# A nanobody against a Mesomycoplasma HTH HARE-type protein

The starting design was a 125-residue nanobody (VHH), modelled with its CDR2 and CDR3 loops against the HTH HARE-type domain-containing protein of Mesomycoplasma hyopneumoniae.

Target sequence, possibly one domain of the protein: MGLKPKKGYKNVKTIISIAIDFLKNRESAHFSDIFLEVQTSLMSKWENQLPNLSTDKILTLKRGELYKLLSIDGNFVPLGDNYWTLRSDLNA

Starting nanobody: QVQLVESGGGVVQTGDSLMLSCTVSGHTSNIKFMGWFRQTPRKQREFVAAILVRRGTTIYGNSVKGRFTVSRDNAKNMVYLRMNSLKPEDTAVYFCAVIERIEGPPFREEAWDYWGQGTQVTVSS

Predicted starting complex, target first:
Amino acid sequence: MGLKPKKGYKNVKTIISIAIDFLKNRESAHFSDIFLEVQTSLMSKWENQLPNLSTDKILTLKRGELYKLLSIDGNFVPLGDNYWTLRSDLNA
Amino acid sequence: QVQLVESGGGVVQTGDSLMLSCTVSGHTSNIKFMGWFRQTPRKQREFVAAILVRRGTTIYGNSVKGRFTVSRDNAKNMVYLRMNSLKPEDTAVYFCAVIERIEGPPFREEAWDYWGQGTQVTVSS
Repeated sequence: MGLKPKKGYKNVKTIISIAIDFLKNRESAHFSDIFLEVQTSLMSKWENQLPNLSTDKILTLKRGELYKLLSIDGNFVPLGDNYWTLRSDLNA
Repeated sequence: QVQLVESGGGVVQTGDSLMLSCTVSGHTSNIKFMGWFRQTPRKQREFVAAILVRRGTTIYGNSVKGRFTVSRDNAKNMVYLRMNSLKPEDTAVYFCAVIERIEGPPFREEAWDYWGQGTQVTVSS
């Protein structure tokens, strides 16, 4: 047990890394399904980081963050109707 | 290095069904999307349908959703467009196309890497 979390890709889960892994396994998905996966993985972390916010406020903020990241990150391609897929050349 | 040949076009009546086929040959191992566009007599190329090759996810243009079905035969490197409830407005040259590298939205013409020469579909009143 160290003073810091383990270093490395597998020991740090981010919104983007979860979304990439989710889409790799499904080829494409609707935004709401991607968010459910992200929420399932990170909700405890978000509650610890934002102890003064209600669950509903945390989810509202994090949905907005996910949408912004999908739109700005170079790894995601919109398919229409809020469906998303991965670009062929991922930034690792 | 990928060749596409469409077939199955022709003259049909309003309300008829028609199936287009596209044979994809050459270096096919890297294909990510197969799909269809059309060019009507008075308009530029319009996105019709696409299918992701790995798991078969399908995408449709709004004007054909619910009437047209895109599908493929994995063993034969063929993609199909089944067109039901045809209308005169569906009269167009239909183009088969493929994407090897996903770099932009498939409903945009510029996202597509290789194109067939087209097959005419004419729907009479």

Numbering is sequential along each chain and follows no antibody scheme. CDR2 hydrogen-bonded to the target loop around E27, while CDR3 lay across the target strand V77 to L79 and reached R87, S88 and D89. The nanobody's framework residue K65 formed a salt bridge with target D81. All structures and effects described here came from computation, not from laboratory measurement.

## R101H

The CDR3 change R101H was predicted to weaken binding. The arginine had rested against target S88 and formed a salt bridge with D89, whereas the histidine variant could not be placed reliably. Histidine is shorter and mostly neutral, so it probably could not replace that charge pairing. The starting design remained the current lead.

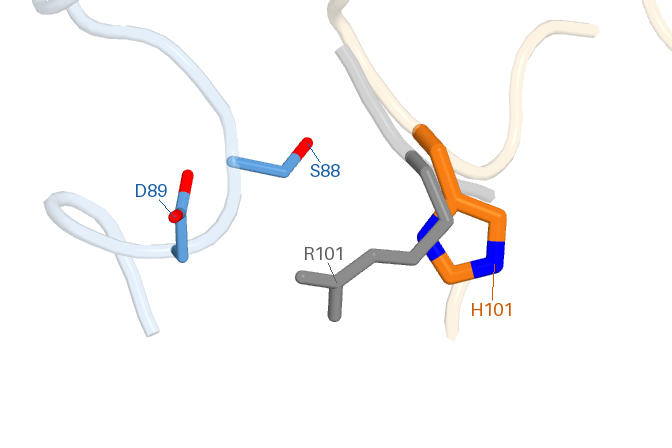
R101H beside target S88 and D89, with the old side chain in gray, the new one in orange and target residues in blue. Each close-up shows one of several predicted models, with close polar atoms joined by dashes; some don't hold up in repeat predictions, and the text doesn't count them.

## I59F

I59F, in CDR2, was expected to help. Isoleucine had packed only against target L79, while phenylalanine also reached G80 and Y83. The broad ring probably covered this strand surface better, outweighing the loss of binder R55's packing on target E27 and binder T57's hydrogen bond to target S28. This variant became the current lead.

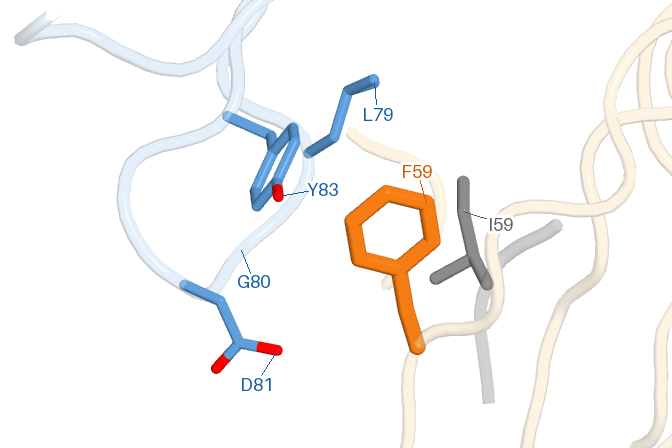
I59F with target L79, G80, D81 and Y83.

## I102P and F107D

Together, the CDR3 changes I102P and F107D were predicted to weaken binding greatly. I102 had packed against target V77 and T85 and hydrogen-bonded through its backbone to S88, while F107 lay on target L79. No dependable pose emerged. Proline restricts the backbone and aspartate is a poor partner for leucine, so either could have contributed. Neither was kept.

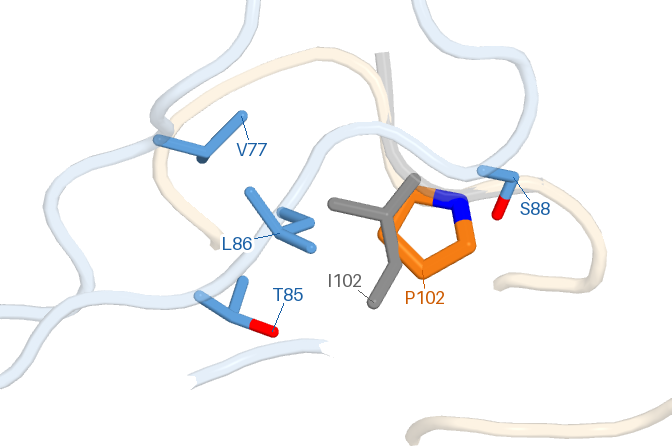
I102P overlaid on the earlier design's pose, near target V77, T85, L86 and S88.

## R101H

Made this time in the lead carrying F59, R101H was again expected to hurt. The complex could be modelled, and it showed histidine only grazing target S88, with the salt bridge to D89 gone. An unfavorable approach between binder E103 and target D89 also disappeared, but apparently did not compensate. The current lead stood.

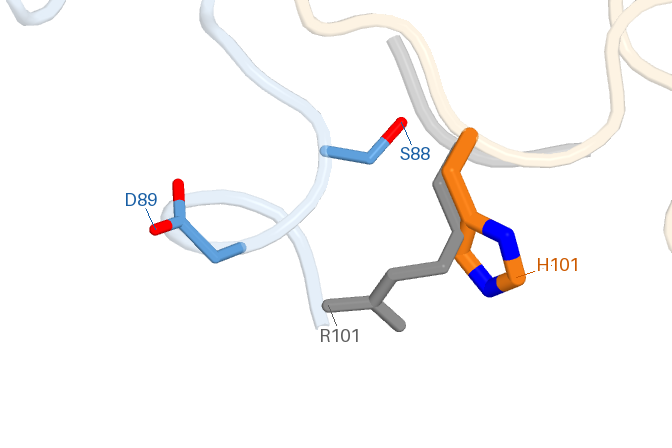
R101H next to target S88 and D89.

## E103R

The charge reversal E103R in CDR3 was predicted to weaken binding sharply. E103 had made a backbone hydrogen bond to target R87 while sitting near the similarly charged D89. Arginine might have relieved that repulsion, but the variant had no trustworthy placement and was dropped. Crowding or repulsion by target R87 is one possible, unconfirmed cause.

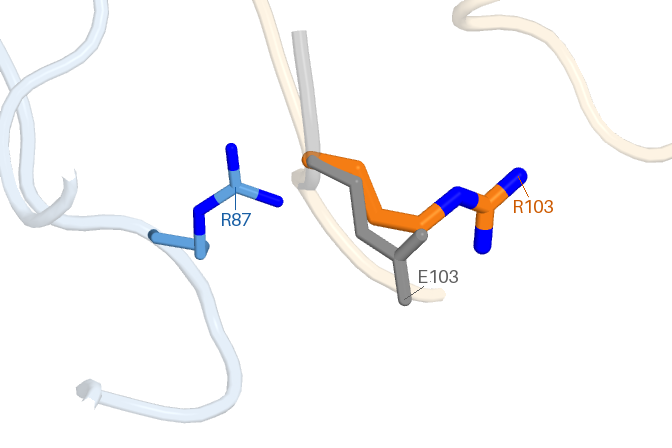
E103R laid onto the earlier design's pose, beside target R87.

## R55S and I102P

Pairing R55S in CDR2 with I102P in CDR3 was expected to hurt badly. The variant found no convincing position and was discarded. R55 had bonded to target E27 through its backbone, which serine could in principle still do. Proline seemed the greater threat, given I102's backbone bonds to target S88, but this pair did not separate the effects.

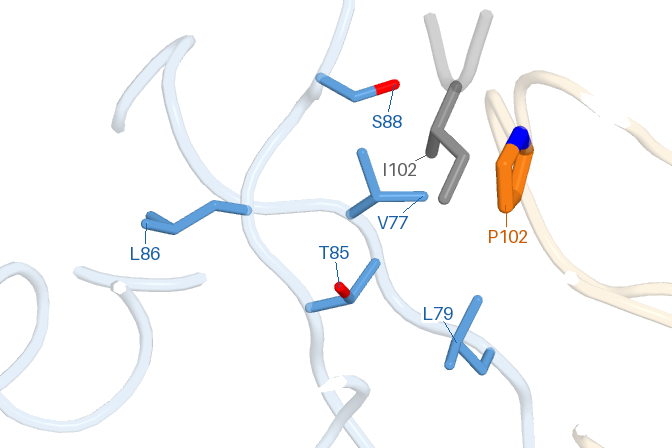
I102P among target V77, L79, T85, L86 and S88.

## P106V

Binding was predicted to weaken greatly with P106V in CDR3. The proline had lain against target L79, and with valine the binding mode became uncertain. Since valine is also nonpolar, the likelier loss was the backbone constraint by which proline shaped the loop. P106 was retained.

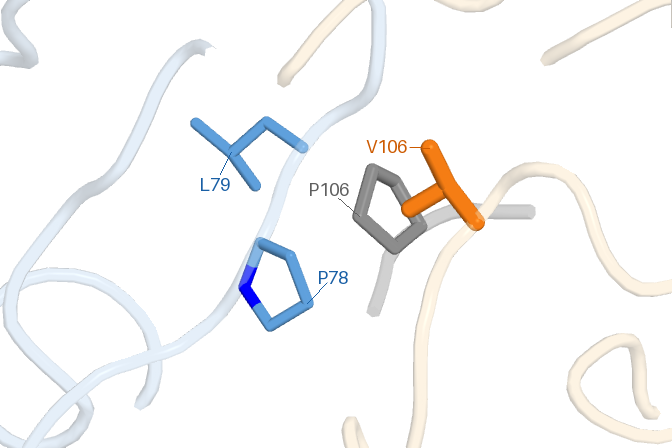
P106V with target P78 and L79.

## I102P

On its own, I102P was expected to hurt severely. No reliable complex was obtained, and this change alone was enough to produce a setback like those of both earlier pairs containing it. Proline has no backbone NH to donate, so it probably disrupted the pairing with target S88, and perhaps the packing on V77 and T85. The current lead kept I102.

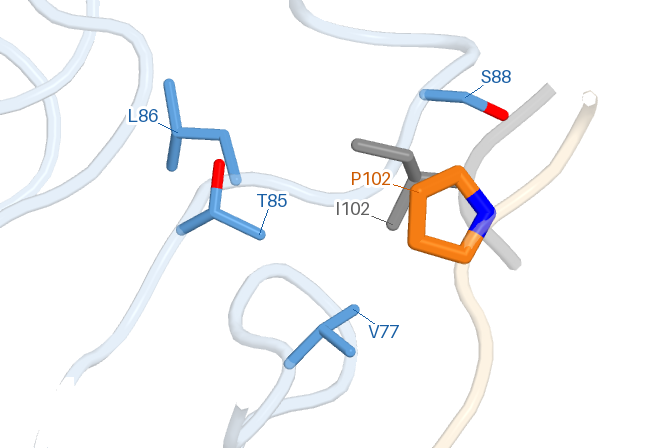
I102P near target V77, T85, L86 and S88.

## F33I and R101H

Combining F33I in CDR1 with R101H in CDR3 was predicted to strengthen binding. Both positions lost contact: I33 only brushed target L79, where phenylalanine had packed, and H101 skimmed target S88 without bridging to D89. Elsewhere, binder F59 gained packing against target D81.

Because R101H alone had been unfavorable in this same lead, F33I made the difference, at least alongside H101. The smaller residue may have let neighbouring loops settle better around target L79. Both changes passed into the current lead.

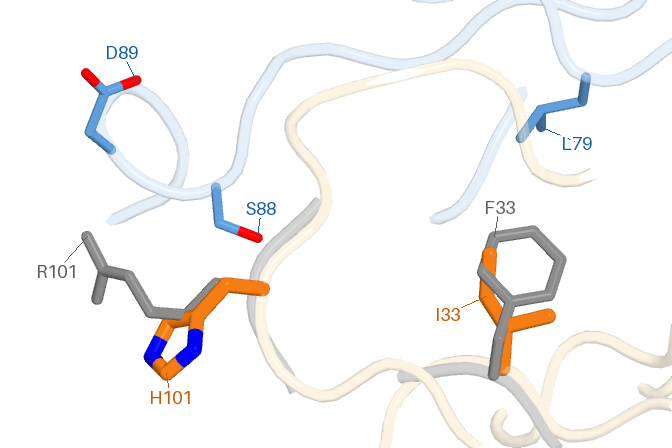
R101H and F33I with target L79, S88 and D89.

## E103N and G104A

The adjacent CDR3 changes E103N and G104A were expected to help. In the current lead, E103 had only marginal contact with target V77 and R87, whereas asparagine packed against R87 and hydrogen-bonded to it. Alanine, like glycine, scarcely reached V77, but binder P105 now packed there. Removing a negative charge near target D89 or stiffening the loop could each have contributed. Both changes were carried forward, their separate effects unknown.

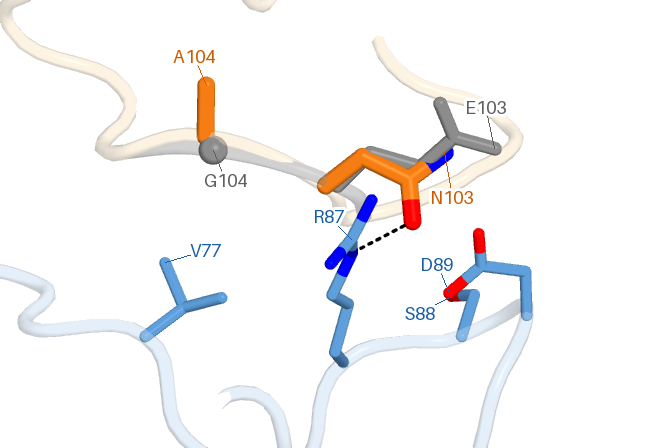
E103N and G104A with target V77, R87, S88 and D89.

## F59M and P105V

F59M in CDR2 with P105V in CDR3 was predicted to weaken binding substantially. F59 had covered target L79, G80, D81 and Y83, and P105 had sat on target V77 and P78. The variant could not be positioned with confidence and was set aside. Losing the flat aromatic face, the rigid proline or both may have been responsible.

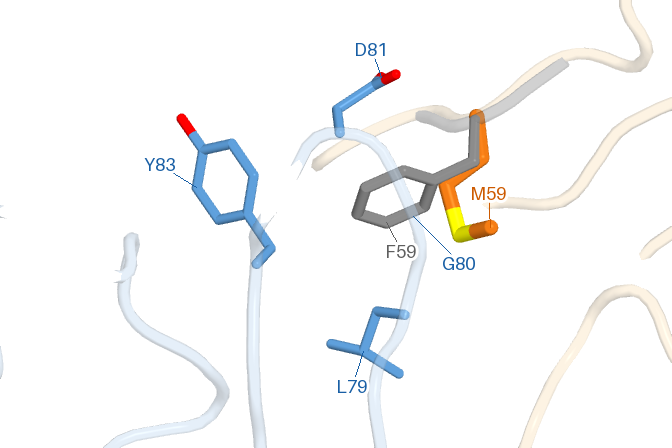
F59M superposed on the earlier design's pose, with target L79, G80, D81 and Y83.

## R55G and P105I

The variant carrying R55G in CDR2 and P105I in CDR3 was expected to hurt binding greatly. R55 had supplied a backbone bond to target E27, and P105 had packed on the target strand, but no clear pose remained for comparison. Glycine may have loosened CDR2, and a branched residue in place of proline may have reshaped CDR3. The current lead was unchanged.

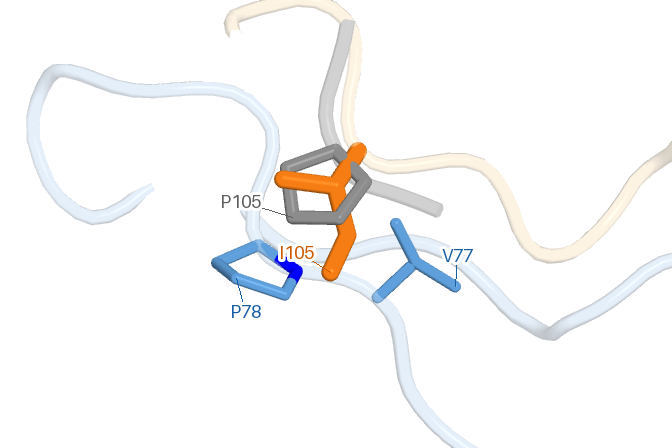
P105I placed on the earlier design's pose, beside target V77 and P78.

## N103K

N103K in CDR3 left predicted binding about the same. Lysine gave up asparagine's hydrogen bond and packing with target R87, making only glancing contact with V77, R87 and D89. That bond therefore seemed dispensable, perhaps offset by weak attraction to D89. Positive charge was tolerated here, so charge alone is a doubtful explanation for E103R in the earlier lead. N103 stayed.

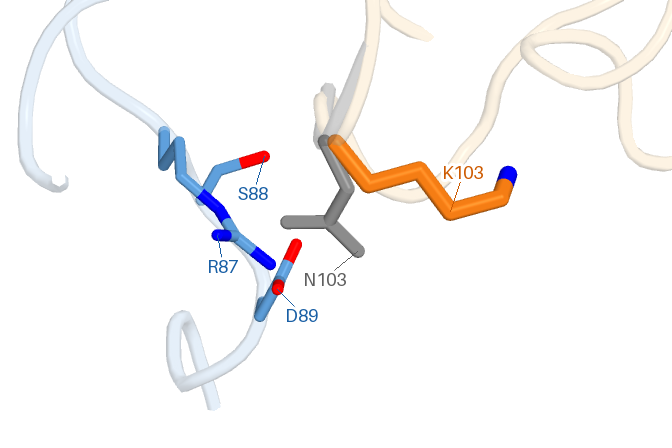
N103K beside target R87, S88 and D89.

## I33V and L52Y

With I33V in CDR1 and L52Y in CDR2, binding was predicted to weaken markedly. I33 had hardly met target L79, while L52 had packed against target E27. The variant lacked a credible pose and was not adopted. Tyrosine may have been too bulky beside the target loop, although an effect of shortening I33 could not be excluded.

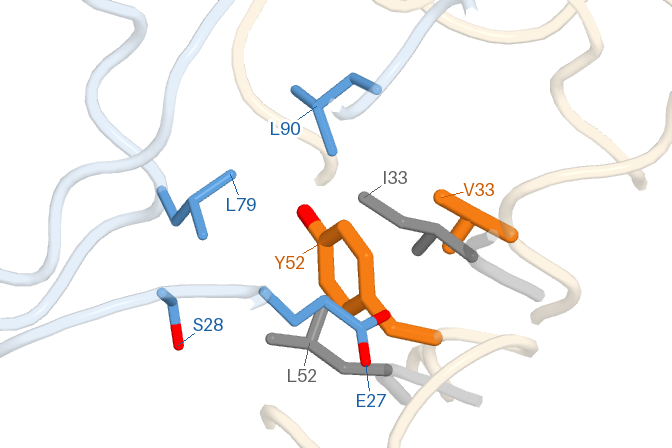
L52Y and I33V with target E27, S28, L79 and L90.

## F59I and F107D

The CDR2 reversion F59I, together with F107D in CDR3, was expected to hurt. Isoleucine still reached target L79, G80 and Y83 but no longer D81. Aspartate made no lasting contact where F107 had covered L79. Binder T57 gained packing on target Y83, apparently too little to make up for the lost aromatic surfaces. The current lead kept both phenylalanines.

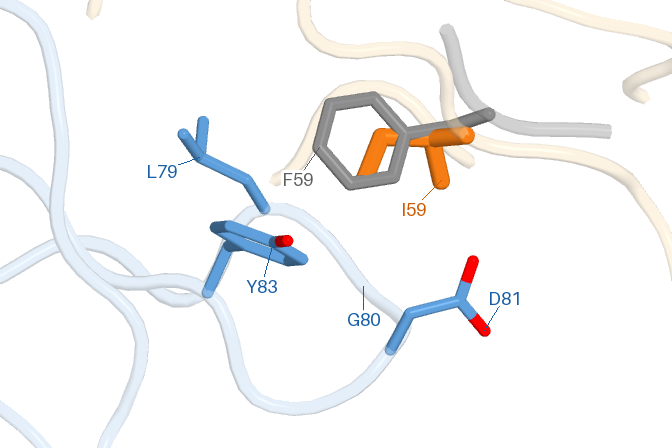
F59I against target L79, G80, D81 and Y83.

## L52F and R54H

L52F and R54H, both in CDR2, were predicted to weaken binding by a large margin. F52 packed on target E27 and additionally L79, while H54 kept the backbone bond to E27 but lost arginine's packing there. Binder R55 and T57 gained contacts with E27, yet binder V53 lost its backbone bond to it, and F59 came away from target G80 and D81. This suggests that CDR2 shifted into a poorer fit, though neither change was isolated. The variant was dropped.

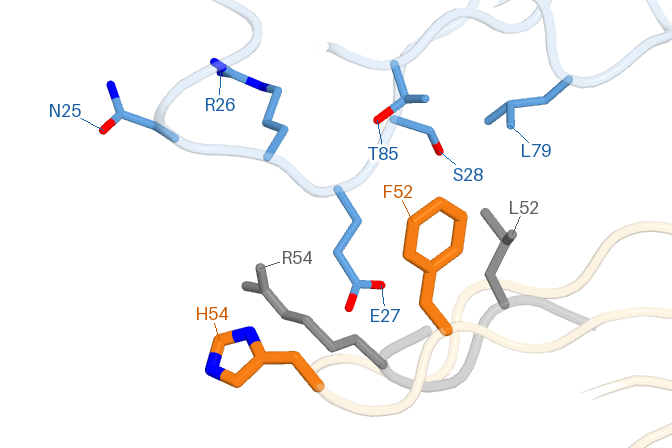
L52F and R54H with target N25, R26, E27, S28, L79 and T85.

## The final design and what the predictions favor

The best design carried F33I, I59F, R101H, E103N and G104A. It was predicted to bind far better than the starting nanobody, with a confidently modelled interface.

Final nanobody: QVQLVESGGGVVQTGDSLMLSCTVSGHTSNIKIMGWFRQTPRKQREFVAAILVRRGTTFYGNSVKGRFTVSRDNAKNMVYLRMNSLKPEDTAVYFCAVIEHINAPPFREEAWDYWGQGTQVTVSS

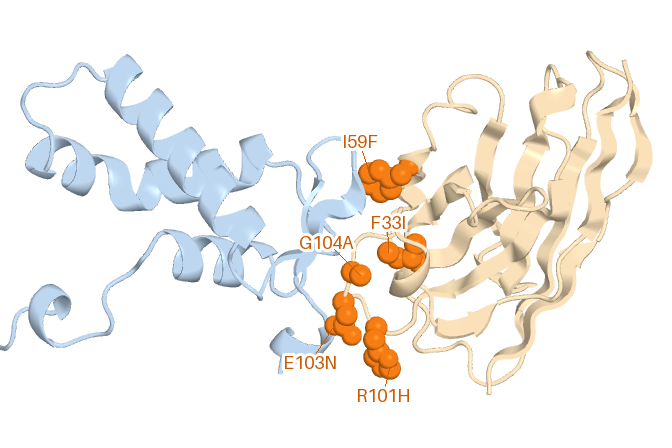
The whole final complex, with the target in pale blue, the binder in pale orange and side chains that differ from the start as orange spheres.

The predictions favor nonpolar cover over the target strand around L79, supplied by an aromatic ring at binder position 59 and by P105, P106 and F107. Single changes support F59 and P106, whereas P105 and F107 were replaced only in pairs. Binder position 102 appears to need a hydrophobic residue whose backbone can pair with target S88.

Around this core, the favored binder holds target E27 with the backbone of residues 53 to 55, keeps L52 and R54 against it, and pairs K65 with target D81. Asparagine or lysine suits binder position 103. Isoleucine is preferred to phenylalanine at 33 when 101 is histidine.

The changes to avoid, on these predictions, are proline at 102, arginine at 103 and R101H without F33I. Variants that replaced a CDR3 proline, put aspartate at 107 or placed an aromatic ring at 52 also fared poorly, though mostly in combination with another change.